Designing a minibinder against bacterial acylphosphatase

The chemical problem at this site on bacterial acylphosphatase was a mixed surface. Aromatic rings and prolines lay beside lysine, arginines, an aspartate and the exposed backbone of a loop. A binder had to cover the nonpolar parts without stripping water from polar groups for which it offered no partner.

The target sequence: MKGVHLRIGGKVQGVFFRAFTRDLANSLGICGFVQNEPDGSVTVEAEGPAERIQSFIEGLRTGPPRAKVMTFALEEQPEKGYVGFELRR

The starting design, a 91-residue minibinder: DELKEILIEIVKKALKEYPFPYGKSYKQGEKKAKAIFKALKEKGIDKNYTEDDIYSVLDNAGPPAEDPPGKPPSEEDIDEKVDALLKIINR

A model of the two together, with the target as the first chain:
């Protein structure tokens, strides 16, 4: 199990990025959350098997069709025990 | 108020036509946005908004909840999206 914290910038709000993220997480069996930030960025925390986390990260670098991912900050973090994947506000 | 009624019907139709199946929410969201954009143009409601504005309304407005598959959209979801569209069109 691997845990990550992501901060994603660019044209990533108002383009269904959070819905895309949750759909991808559910397809890969990843737990965590995705959330819009007031500064226009998106925060993602995710945990799951290391191979699945790598696939998840690769998918988020692309995003949905109208998104433009311009920055992608990744930090490893300890597991927090998330259950399911939550689309927050 | 006549504009609001038109928007209610457009939004309601789009939300009903593309119900939210588990795990495919962003693709259904995109289809809703395209349908609303097309319907606004067909009605001659053509000012003060872009296609991006429609995506943003659908992505951001309304209660943050998954709808069960096959369930009609809530009045709250419709109303919040219509109110957001009105603000954009009337700006």
């Amino acid at each position: 199990m691997k845990g990550v914290h992501l901060r994603i910038g660019g044209k990533v709000q108002g383009v269904f990025f959070r819905a895309f993220t949750r759909d991808l997480a559910n397809s890969l069996g990843i737990c965590g959350f995705v959330q819009n930030e007031p500064d226009g960025s998106v925060t993602v925390e995710a945990e799951g098997p290391a191979e699945r986390i790598q696939s998840f990260i690769e998918g988020l670098r692309t995003g949905p069709p109208r998104a433009k991912v311009m920055t992608f900050a990744l930090e490893e973090q300890p597991e927090k025990g998330y259950v399911g994947f939550e689309l927050r506000r | 108020d006549e504009l609001k009624e038109i928007l209610i019907e457009i939004v309601k139709k789009a939300l009903k036509e593309y119900p939210f199946p588990y795990g495919k929410s962003y693709k259904q969201g995109e289809k809703k946005a395209k349908a609303i954009f097309k319907a606004l143009k067909e009605k001659g409601i053509d000012k003060n908004y872009t296609e991006d504005d429609i995506y943003s309304v659908l992505d951001n407005a309304g209660p943050p909840a998954e709808d069960p598959p096959g369930k009609p959209p809530s009045e709250e979801d419709i109303d919040e999206k219509v109110d957001a569209l009105l603000k954009i069109i009337n700006r």

Every structure and every outcome described here came from computational prediction, and none was measured.

In the starting model, the binder's second helix set S25 against target R22 and D23, and Y26 against target A19, F20, D23 and P64. From its third helix, Y55 and L58 touched target F16, E51 and D52 paired with target R66, and D59 met the target's G14–F16 loop and R18. A script chose the edits, applying them each time to the best design so far, the parent sequence. Edited residues always belong to the binder.

1. G29->A and P63->Q together ranked higher than the starting design. In helix 2, the glycine had only grazed target F16, whereas alanine rested against it. In helix 3, glutamine reached target R89, where proline had lacked a steady partner. Binder Y26 and A33 also closed onto target F16, while binder E30 withdrew. A better enclosure of that ring may have helped, although neither edit was tested alone. Both were carried forward.

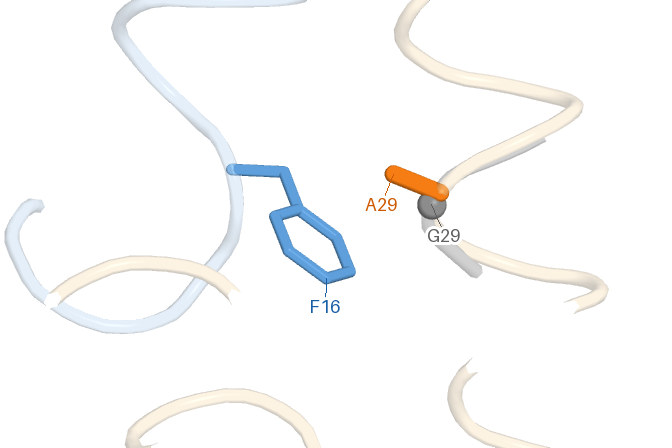
G29->A beside target F16, with the old side chain in gray, the new one in orange and the target in blue. Here and below, any dashes link polar atoms that lie close in one sampled model; only those that persist from model to model count as bonds in the text.

2. With L58->M and A65->S, both in helix 3, the ranking was essentially unchanged. Methionine kept leucine's contact with target F16. Alanine had brushed target A19, and serine instead made a hydrogen bond involving backbone with target R22. Binder Y26 lost its contact with target F16 as binder E30 regained one. The gains and losses may have balanced, and the parent sequence was kept.

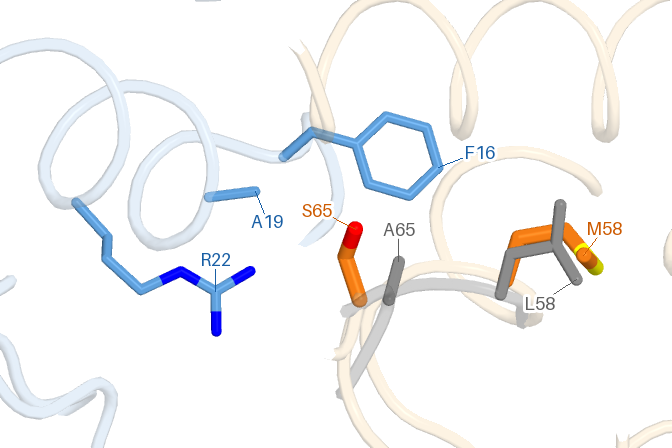
A65->S and L58->M with target F16, A19 and R22.

3. K27->L made no appreciable difference to predicted binding. Neither side chain at this helix 2 position touched the target consistently, so the added hydrophobic surface presumably had nothing to cover. The edit was dropped.

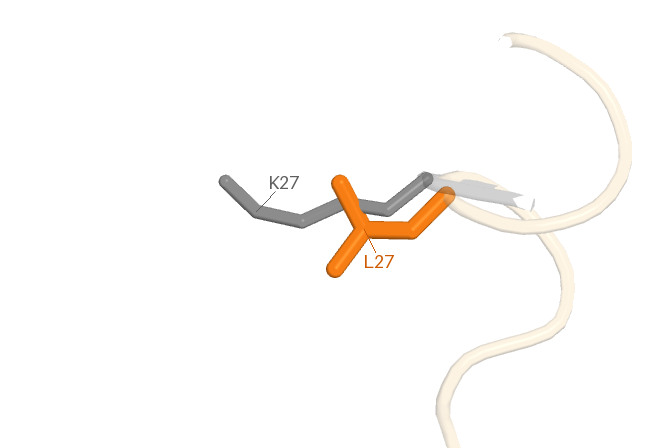
K27->L, with no target residue near enough to be drawn.

4. L58->A was predicted to weaken binding greatly and was discarded. Alanine still touched target F16, as leucine had, so the contacts alone did not explain the drop. A methyl group fills much less space, however, and probably left a gap beside the ring or within the binder.

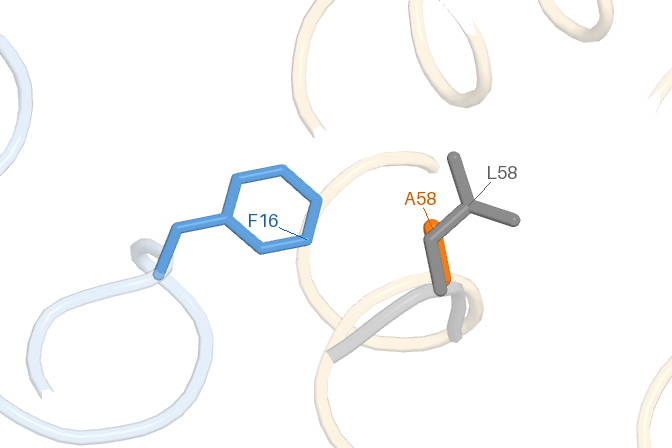
L58->A beside target F16.

5. S25->A ranked higher and became part of the parent sequence. The helix 2 serine had hydrogen-bonded to target D23, while alanine made only glancing contact with target F16, A19 and D23. Elsewhere, binder E30 replaced binder E51 in a salt bridge to target R66, and binder Y55 and S56 gained contacts with target V15 and G14, respectively. Alanine favors helices, and an exposed hydrogen bond competes with water, so the trade may have cost little and steadied the helix.

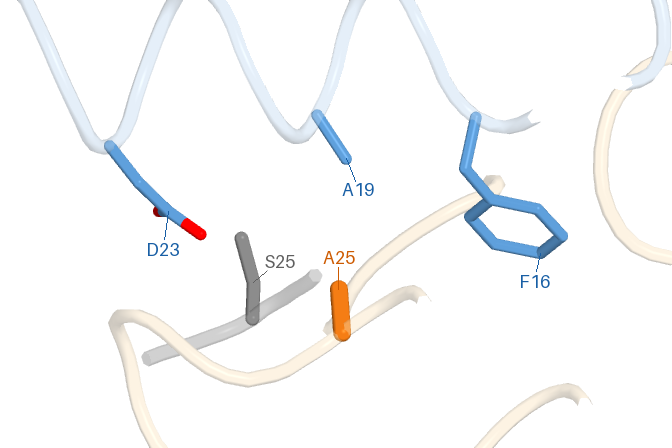
S25->A with target F16, A19 and D23.

6. The design combining Y26->R and L58->A ranked far lower and was rejected. Tyrosine had lain against target F16, P64 and P65, and leucine against target F16. After the edits, the binder could not be placed reliably. The alanine had already been damaging alone, so arginine's share was uncertain, though a charge seemed poorly suited to this nonpolar patch.

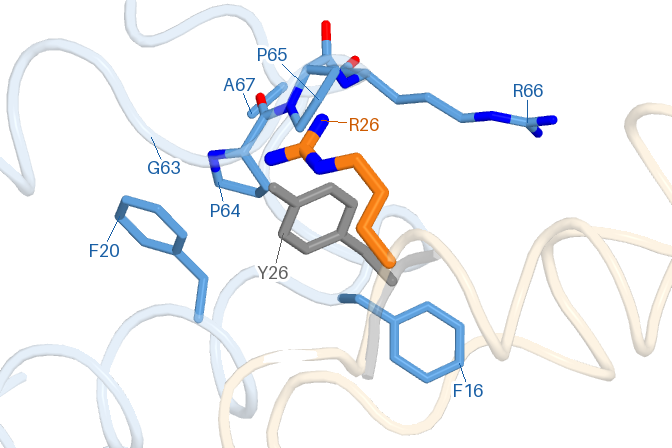
Y26->R, with the variant laid onto the earlier design's pose, among target F16, F20, P64, P65 and their neighbors.

7. E66->L ranked lower than the parent sequence and was not kept. In helix 3, both glutamate and leucine only skimmed target R22, and the edit cost binder P64 its contact with target F16. Charges attract without close contact, so an acid may have suited the neighborhood of this arginine better.

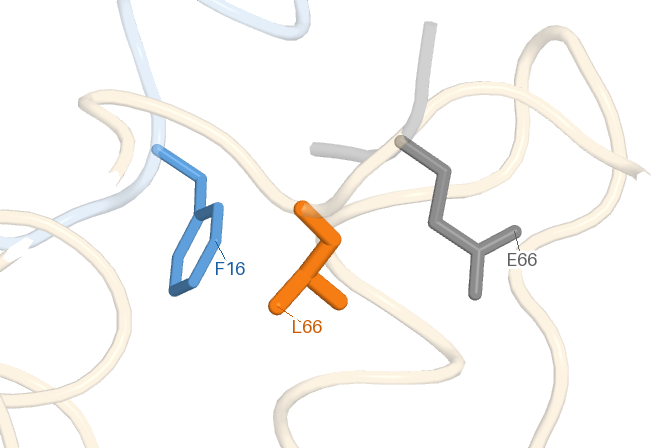
E66->L and target F16, with the old binder laid onto the new pose.

8. A29->D with P64->A was predicted to weaken binding sharply, and the parent sequence stood. Aspartate took alanine's place against target F16. In helix 3, proline had touched target F16 and L87, and its replacement retained only the latter. Pressing a carboxylate against a nonpolar ring probably carried a cost in lost hydration, but the proline's removal could also have contributed.

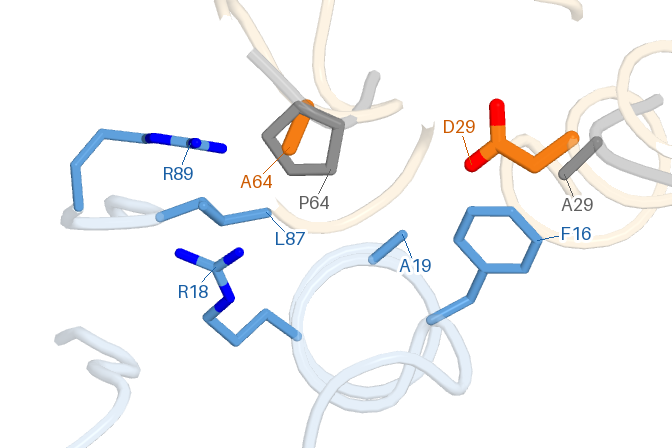
P64->A and A29->D with target F16, R18, A19, L87 and R89.

9. F20->P and A25->Y lowered the ranking, and neither was retained. The binder's loop phenylalanine had touched target F16, while proline found no lasting contact. Tyrosine engaged target F16, A19 and D23 more fully than alanine had, hydrogen-bonding to target D23 and to the backbone of target A19 and F20. Either the lost aromatic contact outweighed these additions or the larger residue fitted awkwardly; the pair left both possibilities open.

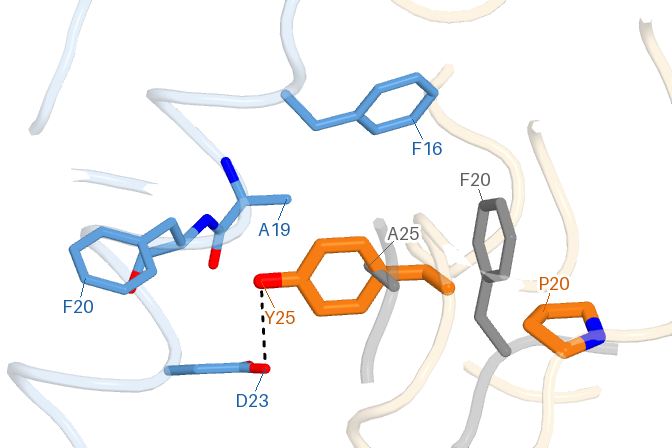
A25->Y and F20->P with target F16, A19, F20 and D23.

10. Predicted binding weakened with A29->L and A65->D, so the parent sequence remained. Leucine, like alanine, met target F16. Aspartate replaced faint contacts with target A19 and R22 by a hydrogen bond to that arginine involving backbone. The contacts that binder E30, Y55 and S56 had gained in design 5 disappeared. Extra bulk at position 29 may have shifted the binder, although its effect was not isolated.

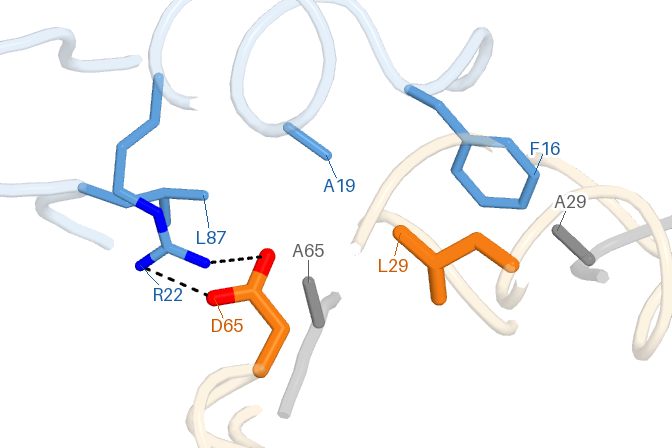
A29->L and A65->D with target F16, A19, R22 and L87.

11. G23->N together with D59->A ranked far lower and was discarded. The loop glycine had made a backbone hydrogen bond with target D23. Binder D59 had hydrogen-bonded to the backbone of target G14, V15 and F16 and formed a salt bridge with target R18. The edited binder had no dependable docked position. Backbone amides beside an arginine make a natural site for an anion, so losing the carboxylate was the likelier cause, though the glycine may also have mattered.

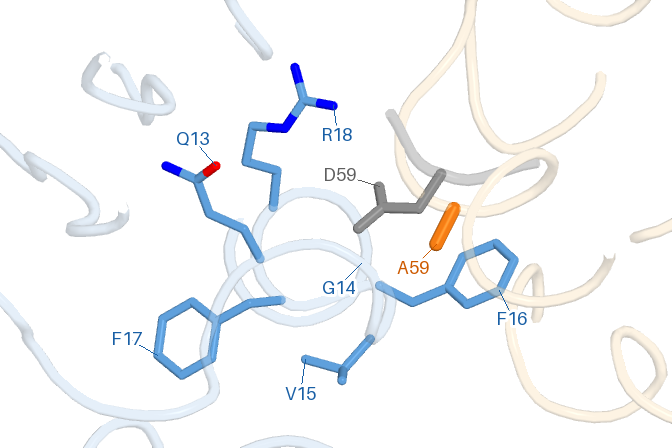
D59->A beside target Q13, G14, V15, F16, F17 and R18.

12. D67->E and E80->K were predicted to weaken binding and were left behind. In helix 3, the longer glutamate turned a marginal contact with target R22 into a salt bridge. In helix 4, lysine lost the salt bridge that glutamate had made with target R89. Reversing a charge near that arginine plausibly cost more than the new bridge returned.

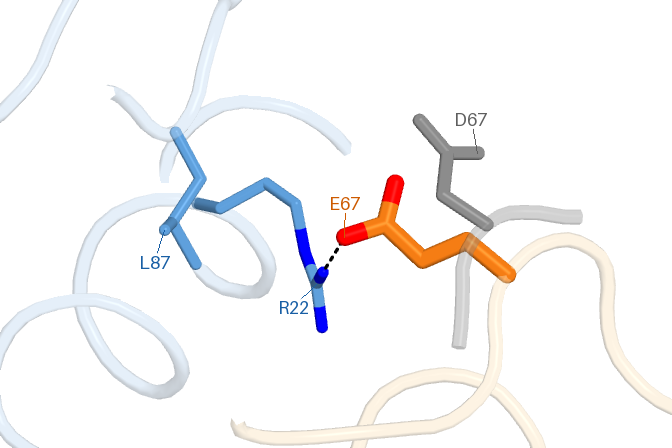
D67->E with target R22 and L87.

13. A25->W with Y26->W ranked lower, leaving the parent sequence in place. At position 25, tryptophan replaced alanine's light touch with firmer contact on target F16 and A19 and a hydrogen bond to target D23. At position 26, it kept target P65 and gained target F20, but gave up tyrosine's contacts with target F16 and P64. Adjacent large rings may have been too much for this patch.

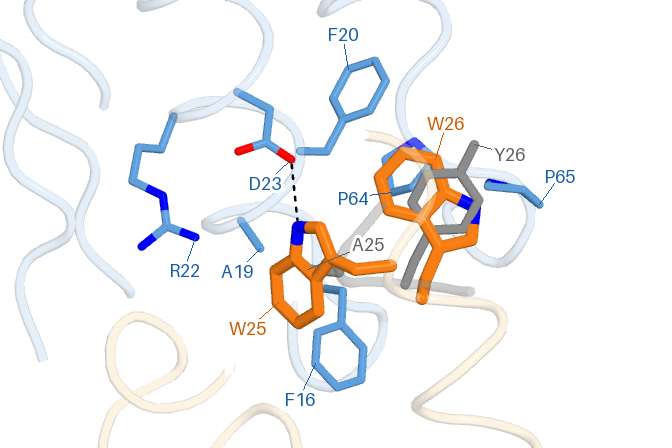
A25->W and Y26->W with target F16, A19, F20, D23, P64 and P65.

14. The ranking fell much lower with K24->D and A29->V, and both were dropped. Loop position 24 stayed at the fringe of target D23, but now carried a like charge. Valine preserved alanine's contact with target F16, while binder P64 lost that ring and binder S56 lost a hydrogen bond to target G14. Charge repulsion and valine's branching, which is awkward in a helix, were both plausible causes.

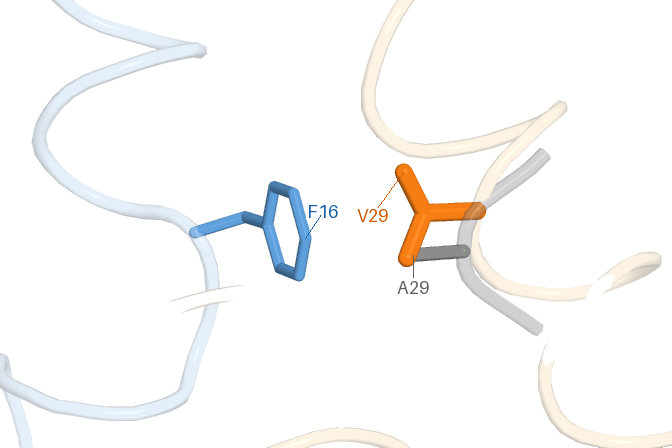
A29->V beside target F16.

15. Y26->F and L58->W gave a lower-ranking design, which was not kept. Phenylalanine retained tyrosine's contacts with target F16, P64 and P65 and added target A19 and F20, plus a backbone hydrogen bond with target D23. Tryptophan, like leucine, touched target F16, but binder Y55 and S56 lost contacts with the adjoining target loop. Crowding at position 58 was a reasonable inference, although the missing tyrosine hydroxyl could not be excluded.

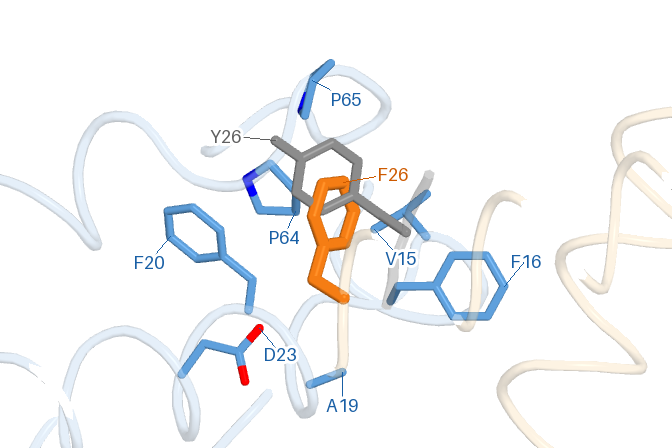
Y26->F among target V15, F16, A19, F20, D23, P64 and P65.

16. P21->K with K81->M was predicted to strengthen binding, and both entered the parent sequence. Neither position, in a loop and helix 4 respectively, held a steady target contact before or after. Nearby, binder Y22 gained target N26, and binder Y26 gained target A19 and a backbone hydrogen bond with target D23, while the gains at binder E30, Y55 and S56 from design 5 were lost. Any benefit appeared indirect, perhaps from a loop freed of proline's constraint.

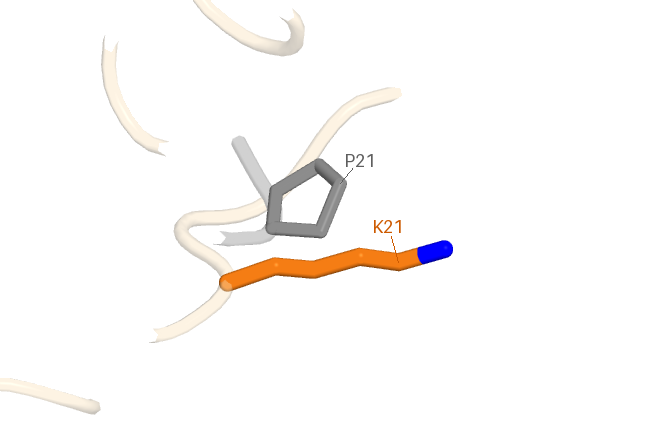
P21->K, with no target residue close enough to appear.

17. P64->G and D67->E ranked far below the new parent sequence and were rejected. In this parent, the proline had no consistent target contact, and glycine only brushed target R89. Both acids formed a salt bridge with target R22. Farther away, binder K24 and A25 lost backbone hydrogen bonds with target D23. The local contacts explained little, though glycine's flexibility may have loosened helix 3.

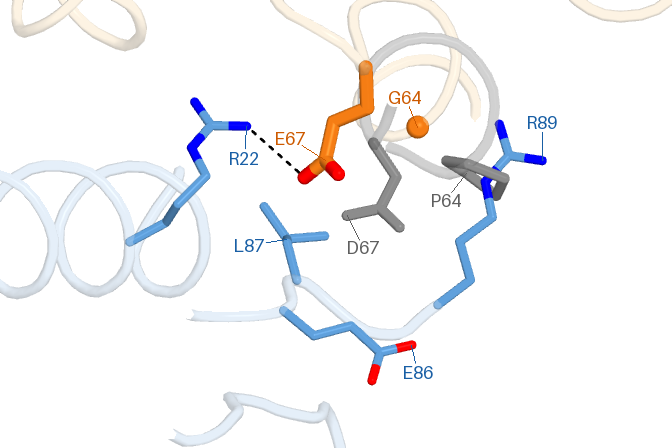
D67->E and P64->G with target R22, E86, L87 and R89.

18. I8->K with D67->E was predicted to weaken binding substantially, and neither edit was kept. Position 8 in helix 1 had no regular target partner in either form. Glutamate lost aspartate's salt bridge, merely grazing target R22 and F85. Lysine may have disturbed the binder's own packing. Every design containing D67->E ranked lower, but each included another edit, so its separate effect remained unknown.

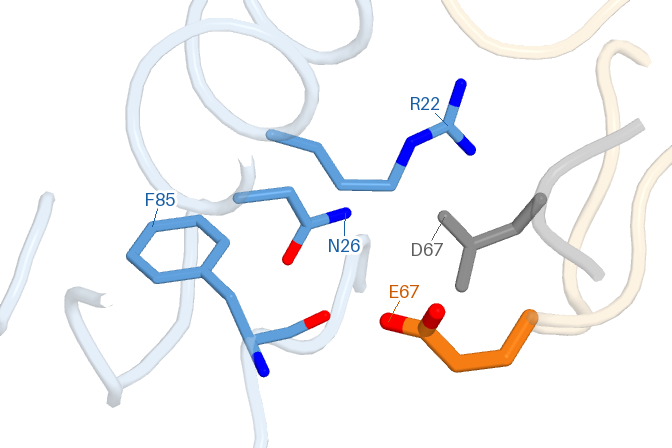
D67->E with target R22, N26 and F85, the old binder laid onto the new pose.

The best overall was design 16, carrying P21->K, S25->A, G29->A, P63->Q and K81->M. It ranked far higher than the start, and its interface was predicted with confidence.

Its sequence: DELKEILIEIVKKALKEYPFKYGKAYKQAEKKAKAIFKALKEKGIDKNYTEDDIYSVLDNAGQPAEDPPGKPPSEEDIDEMVDALLKIINR

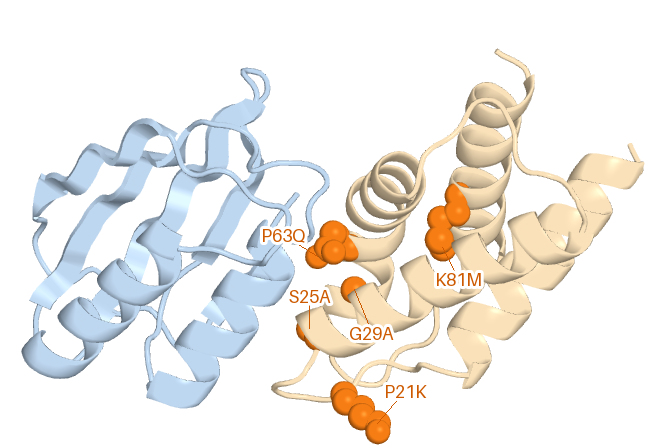
The whole final complex, with the target in pale blue, the binder in pale orange and the side chains that differ from the start as orange spheres.

What the predictions favored was a closely fitted nonpolar enclosure for target F16, built from binder Y26, A29, A33, Y55 and L58, with the aromatic ring at position 26 also covering target A19, F20, P64 and P65. Position 58 suited a medium-sized hydrophobic residue: leucine served, methionine appeared tolerated, and alanine was much worse. Alanine was preferred at position 25 and apparently at 29, although the evidence at 29 came entirely from paired edits.

Around that enclosure, the favored designs answered the target's positive charges with acids. Binder D59 met the target's G14–F16 backbone and R18, binder E51 and D52 met target R66, with D52 also reaching target K11, and binder D67 met target R22. With the caution that paired edits require, the predictions argued against removing the acid at 59, placing charges against target F16, enlarging positions 25, 26, 29 or 58, replacing binder P64, or giving up the acids at binder positions 66 and 80. Side chains sized to fit this surface generally fared better than larger ones that simply reached more of it.